# Side-chain changes in a minibinder for a P27 family phage terminase small subunit

The site on this Actinomycetes protein, a P27 family phage terminase small subunit, poses a problem of mixed chemistry. Its largely helical surface sets leucines, alanines and aromatic rings beside arginines, so a binder must cover nonpolar patches while accommodating nearby charges. The binder has 64 residues and approaches with two helices.

Target sequence: MTDTAPTPAPAPATLGEHGAALWDRLLTHLTFDVHELVILATACAMADKIAALDAAVAEDGYMVTSARGARRVHPAIAESRQLALAQARIFVALRVPQGYSTSQTPSGPLRQAQRRGMRGVQQLPRSA

Starting binder: SEEEEAKRDLKELQEFEEYFAKKKERAEKNGDEGLVELYEEFRKTLQPQIDMAKKGLEEEEKSQ

Computed backbone of the complex, before any changes:
């Protein structure tokens, strides 16, 4: 019986194609606390909405005609933009780790705190 | 106004794109191909949004 890496949390069923793909890619490379997974699900759901809004713009064009005949920028552009900004803010807030993106060490100051105790430890093993 | 909001948002989008570009560059120097791929995906998502914001501002000014 071998220890296997923990199975990544499955994508929430409410995610569509784009959100689930993003979820799976993130969890392939990174580990998140359960609290962070809730926030991550929100960011992944935004990917589904962004894709739908961008598709509407691709089909309708950047300018549309309002009910009163005025031409205006397609409202999905602003909506998609706001979702992309919100998603980016979530990714920055989650401090997506740098380097060694396995399950054990989150990025940021906490990894530095895992150093051995300073001068209170007797002999420290050292290679070569 | 919508135009002022779009200008603010465009600037913020560009700041995020630059942030993720710097993160990708650091990941490349560290040899972390997983993070390189991840940050490049984030940048690929932001670039079309930047392009759309610029085009929308151009079209909105023409419509005024």
């Amino acid at each position: 019986m071998t220890d296997t890496a923990p199975t990544p949390a499955p994508a929430p069923a409410t995610l569509g194609e784009h959100g689930a793909a993003l979820w799976d890619r993130l969890l392939t490379h990174l580990t998140f606390d359960v609290h962070e997974l809730v926030i991550l699900a929100t960011a992944c759901a935004m990917a589904d909405k962004i894709a739908a809004l961008d598709a509407a713009v691709a089909e309708d064009g950047y300018m549309v005609t309002s009910a009163r005949g005025a031409r205006r920028v397609h409202p999905a552009i602003a909506e998609s933009r706001q979702l992309a900004l919100a998603q980016a803010r979530i990714f920055v807030a989650l401090r997506v780790p740098q380097g060694y993106s396995t399950s054990q060490t989150p990025s940021g100051p906490l990894r530095q705190a895992q150093r051995r105790g300073m001068r209170g430890v007797q002999q420290l093993p050292r290679s070569a | 106004s919508e135009e002022e909001e779009a200008k603010r948002d465009l600037k913020e989008l560009q700041e995020f794109e630059e942030y993720f570009a710097k993160k990708k560059e650091r990941a490349e120097k560290n040899g972390d191909e997983g993070l390189v791929e991840l940050y490049e995906e984030f940048r690929k998502t932001l670039q079309p949004q930047i392009d759309m914001a610029k085009k929308g501002l151009e079209e909105e000014e023409k419509s005024q």

All structures are computed, and every effect described reflects a model's assessment of the interface, not a measurement. Each candidate is built from and compared with the incumbent, the best design so far. Mutations always refer to the binder.

## 1. D9E + A53T

This pair gives a predicted gain. In helix 1, binder E9 keeps the aspartate's salt bridge to target R81, hydrogen bond to Q82 and contact with L85. In helix 2, A53 only grazed target R81, whereas threonine rests against it and forms a hydrogen bond. That added contact is a plausible cause, though the mutations are not separated. Both enter the incumbent.

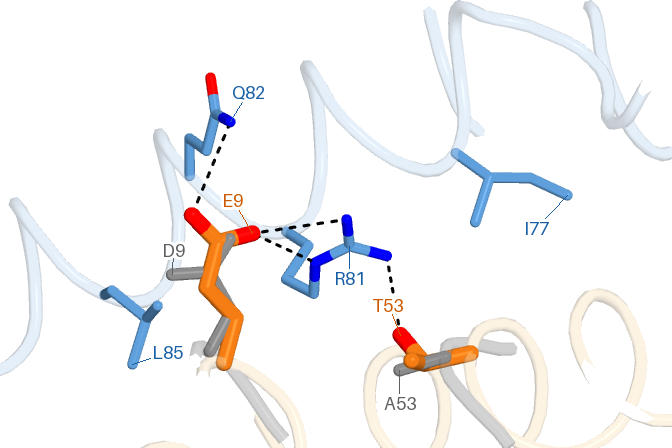
D9E + A53T near target R81, Q82 and L85, with old side chains gray, new ones orange and target residues blue. Throughout, dashed lines are the polar contacts of just the one model drawn; a bond that most other predictions lack is treated as absent in the text.

## 2. A6M + E12D + L35S + M52E

The result is a large predicted loss, and the incumbent stands. Binder M52 lay against target D54, V57, Y62 and I77, but glutamate only brushes the last two. The shorter D12 loses the salt bridge to target R89, while positions 6 and 35 remain marginal. The binder shifts, and binder F42 parts from target L26. A carboxylate may suit the mostly nonpolar patch at position 52 poorly, but the blame cannot be assigned.

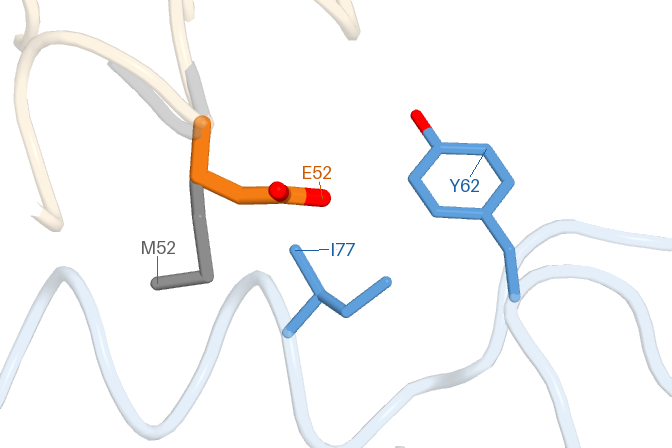
M52E beside target Y62 and I77, with the old binder laid onto the new pose.

## 3. Q49E

Q49E is predicted to be helpful and is carried forward. This helix 2 residue keeps its hydrogen bond to target S80 and its contact with A84. It gives up hydrogen bonds to target D54 and the R81 backbone, and now places a negative charge close to D54. These contacts do not explain the gain.

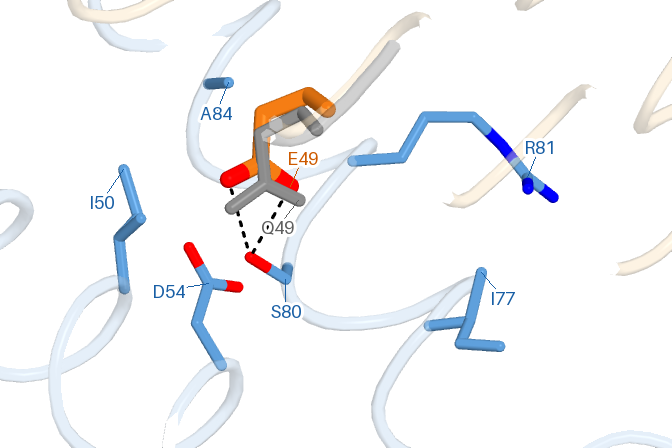
Q49E among target D54, S80, R81 and A84.

## 4. L13F + E15Q

A large predicted loss rules out this helix 1 pair. Binder position 15 has no consistent target contact before or after. F13 retains the leucine's contacts with target R81 and L85 and reaches A84, but binder T53 loses its hydrogen bond to R81. The larger ring may disturb the arrangement around that arginine.

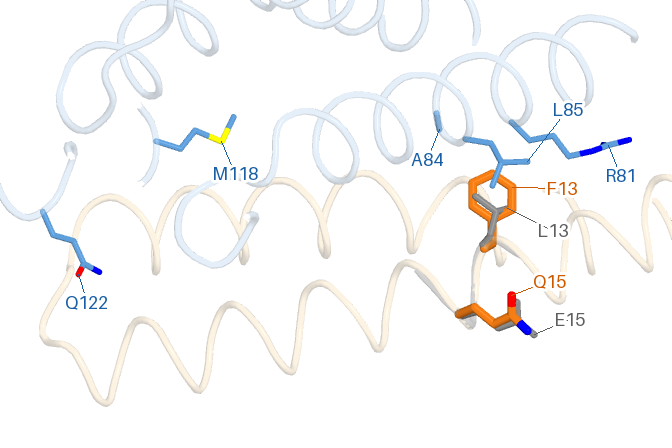
L13F + E15Q, shown with target R81, A84 and L85.

## 5. N30D + L38I + E41M + S63M

Together these mutations bring a predicted gain, and all four join the incumbent. Binder I38 adds target H29 to the leucine's contacts with L26 and L30. M41 trades a salt bridge with target R25 for nonpolar contact with L22 and R25, and binder E37 also settles against R25. Near the end of helix 2, binder M63 reaches target M63 and R71, which serine did not. Binder position 30 stays off the interface, and binder E2 loses its salt bridge to target R72. Wider nonpolar coverage may explain the gain, with no single mutation isolated.

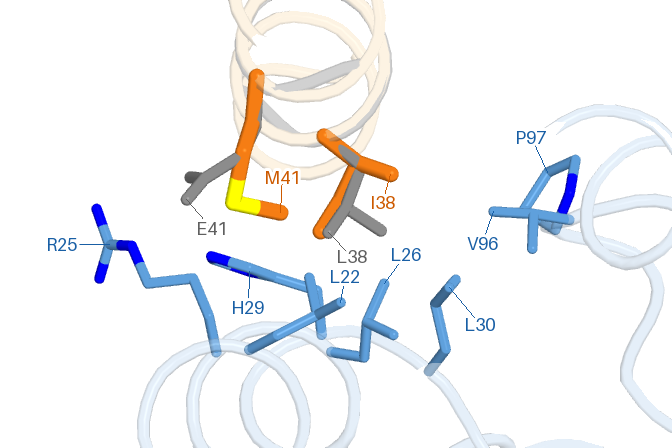
L38I and E41M against target L22, R25, L26, H29 and L30.

## 6. M52Q

M52Q is predicted to be harmless, with no advantage to justify keeping it. Glutamine stays against target Y62 and I77 and hydrogen-bonds to D54, but lets go of V57. The polar bond may offset the lost nonpolar contact.

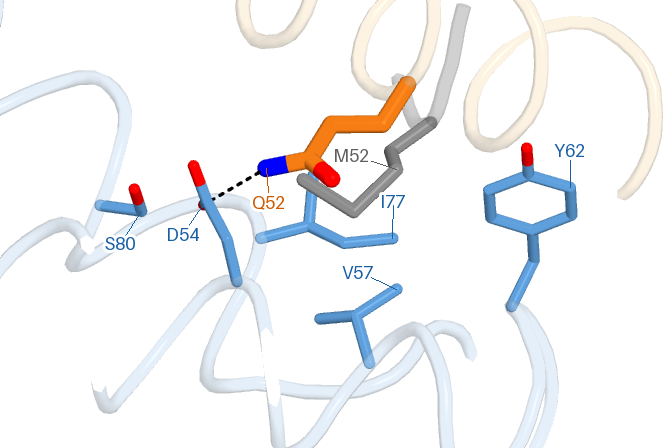
M52Q among target D54, V57, Y62 and I77.

## 7. M52Y

The prediction is essentially unchanged, so methionine stays. Tyrosine touches the same target residues, D54, V57, Y62 and I77, and adds a hydrogen bond to the D54 backbone. The site appears to accept uncharged side chains of quite different shapes.

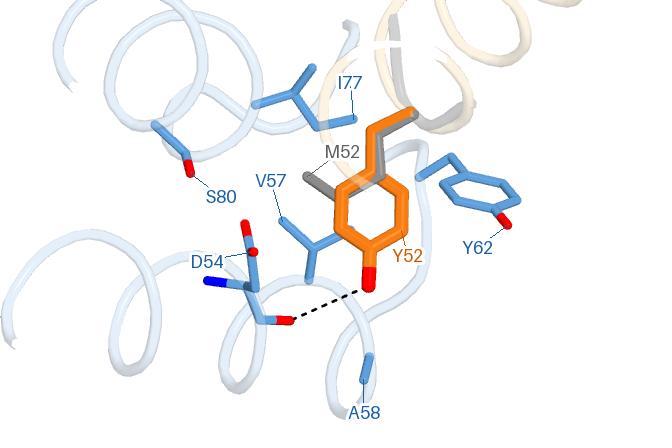
M52Y with target D54, V57, Y62 and I77.

## 8. E5D + D30M

This pair is predicted to be harmless and is not adopted. Shortening binder E5 removes its hydrogen bond to target Q82, which therefore seems dispensable. Binder position 30 makes no lasting target contact as either residue.

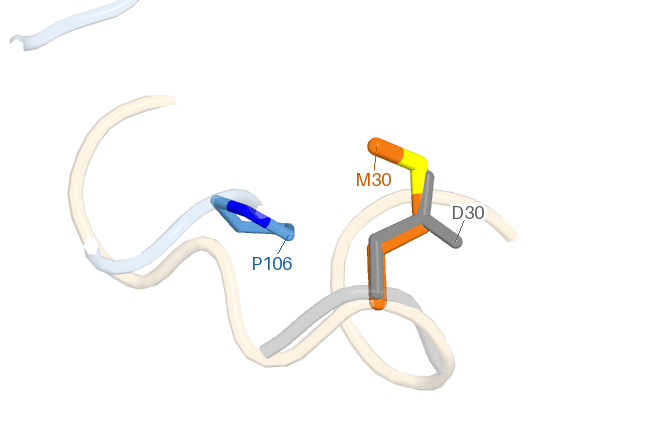
D30M, shown with target P106.

## 9. A6D + E60R

Neither a gain nor a loss is predicted, and the incumbent remains. Binder D6 forms a salt bridge with target R81, which alanine hardly reached, while binder E5 loses its bond to target Q82. Position 60 rests against target V73 with either charge. Another acid may add little at an arginine already paired with binder E9.

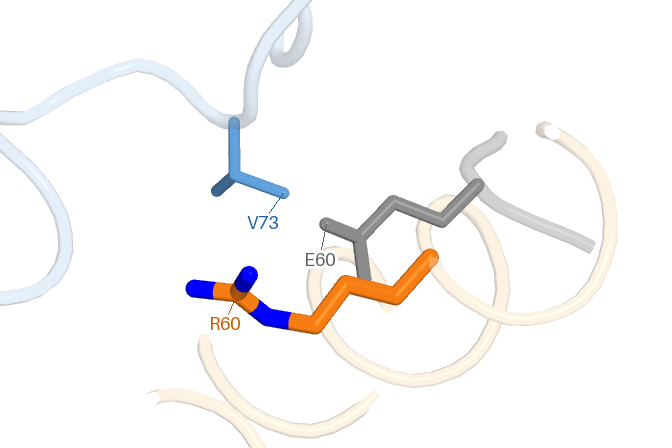
E60R beside target V73.

## 10. E9D + L35K + E49K + K55E

This candidate is set aside with a predicted loss. Binder K49 turns the like-charge encounter with target D54 into a salt bridge but gives up the hydrogen bond to S80. D9 keeps its bridge to target R81 without the bond to Q82, and binder L13 loses contact with R81. Positions 35 and 55 still touch target P97 and Y62, respectively. Lysine may fit poorly beside the positive R81, but any of the four mutations could contribute.

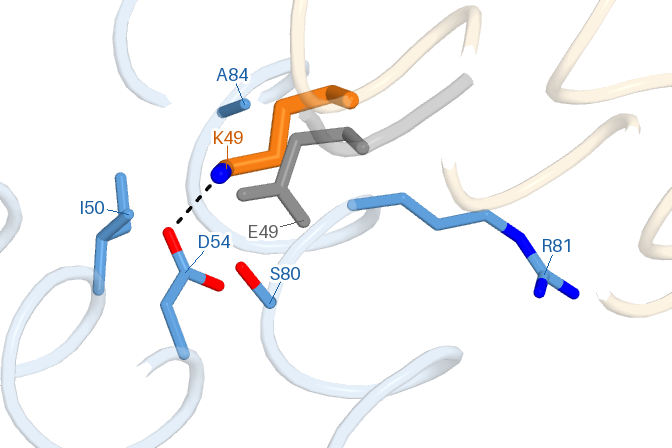
E49K among target D54, S80, R81 and A84.

## 11. E9Q

Removing this charge is predicted to be harmless, and E9 is retained. Glutamine replaces the salt bridge to target R81 with a hydrogen bond and still lies against L85. The bonds from binder positions 5 and 9 to target Q82 both disappear. A neutral polar partner for R81 seems sufficient here.

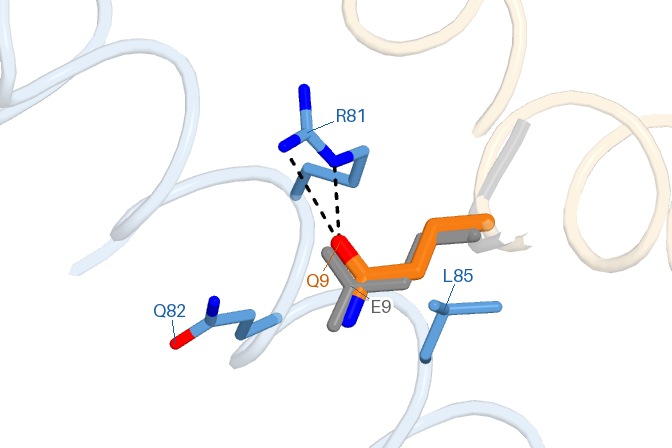
E9Q near target R81, Q82 and L85.

## 12. F20A + E33S + F42Y + L46E

These mutations produce a large predicted loss and are discarded. The model cannot place the binder reliably, so the new contacts are unknown. In the incumbent, binder F20 covers target A88 and V92, and F42 meets L26, F91 and V96. Binder L46 skims target A84, and E33 has no stable contact. Removing a ring while adding polar groups may undermine the nonpolar interface or the binder's own fold.

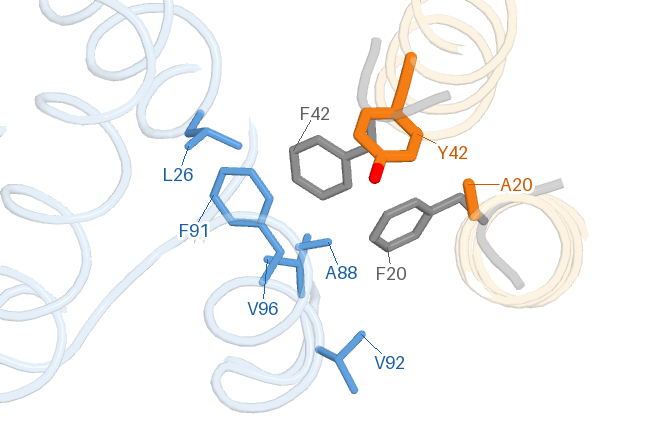
F42Y and F20A with target L26, A88, F91, V92 and V96, the variant laid onto the earlier design's pose.

## 13. E9D + E12D

Shortening both acids is predicted to be harmless, and the incumbent is kept. Binder D9 preserves the contacts with target R81, Q82 and L85. D12 still touches L85 but loses the bridge to R89, and binder E5 releases target Q82. This suggests that E12D alone does not account for candidate 2, nor E9D for candidate 10.

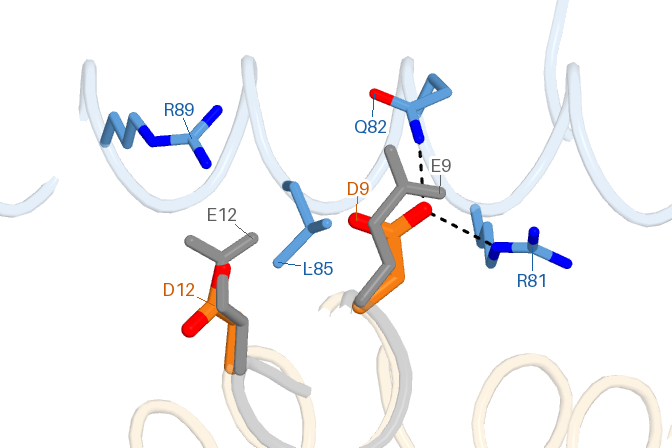
E9D + E12D alongside target R81, Q82, L85 and R89.

## 14. F16Y + F42Q

The pair is neutral in the prediction and is not carried forward. Binder Y16 covers target L85, A88, R89 and V92 just as phenylalanine does. Q42 keeps contact with target F91 but loses L26 and V96. A ring at position 42 thus appears optional, at least alongside Y16.

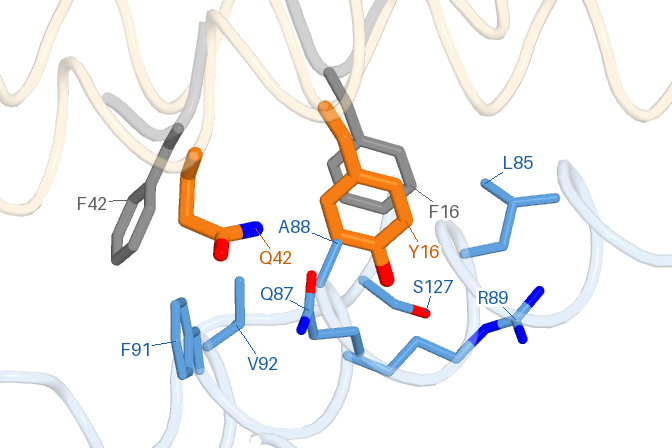
F16Y + F42Q with target L85, A88, R89, F91 and V92.

## 15. L13N + F16W

A large predicted loss leaves the incumbent in place. Binder N13 touches target L85 but no longer R81. W16 keeps target A88 and V92, but exchanges L85 and R89 for L124 and P125. The binder moves, separating its Y19 from target V92 and its E49 from target A84. The bulky indole, the loss of leucine, or both may unseat helix 1.

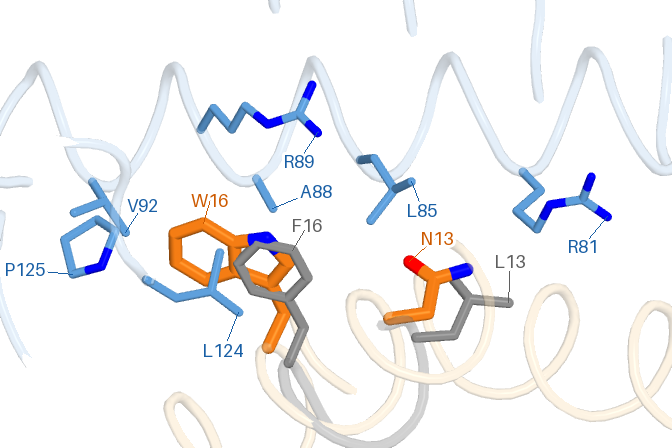
L13N + F16W among target R81, L85, A88, V92, L124 and P125.

## 16. L13E + F16G + F20Y + L35Y

This combination is predicted to be very harmful and is rejected. Binder E13 still meets target R81 and L85, but G16 has no side chain to cover L85, A88, R89 and V92. Y20 only skirts target A88, F91 and V92, and binder Y19 loses V92. Y35 touches target L30 instead of P97. Loss of aromatic coverage is a plausible cause, and glycine may also weaken the helix.

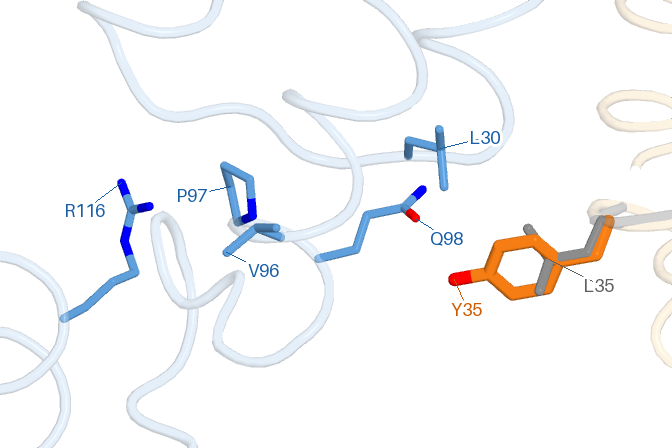
L35Y near target L30, V96 and P97.

## What the target asks of a binder

The best design is candidate 5, carrying D9E + N30D + L38I + E41M + Q49E + A53T + S63M. It shows a large predicted gain over the start, and its interface is modelled with confidence.

Final binder: SEEEEAKRELKELQEFEEYFAKKKERAEKDGDEGLVEIYEMFRKTLQPEIDMTKKGLEEEEKMQ

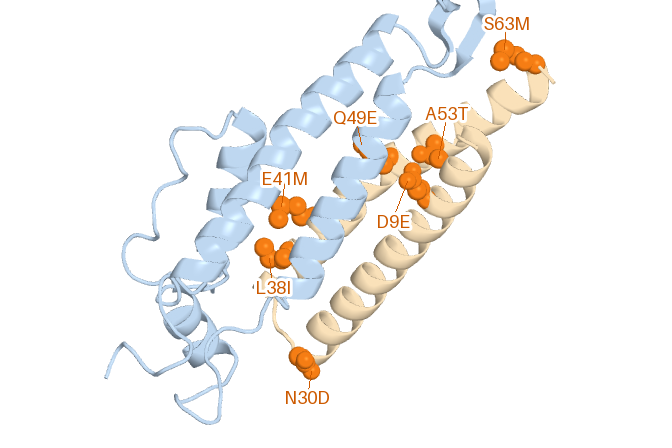
The final complex, with the target pale blue, the binder pale orange and side chains that differ from the start as orange spheres.

The predictions favor nonpolar coverage of the target helix from R81 to V92, using leucine at binder position 13, phenylalanine or tyrosine at 16, and phenylalanine at 20. Every candidate that alters position 13 or 20 fares much worse, although always with other mutations present.

Around target R81, they favor an acid or glutamine at binder position 9, threonine at 53, and glutamate over glutamine at 49. Binder I38 and M41 near target L22, R25 and L26, together with binder M63 at the far end, are supported as a group. Position 52 accepts methionine, glutamine or tyrosine, and the polar bonds from positions 5 and 12 appear expendable.

The predictions caution against glycine or tryptophan at binder position 16, glutamate at 52 and lysine at 49, each seen only in combination. An added salt bridge is not in itself a sign of stronger predicted binding at this site.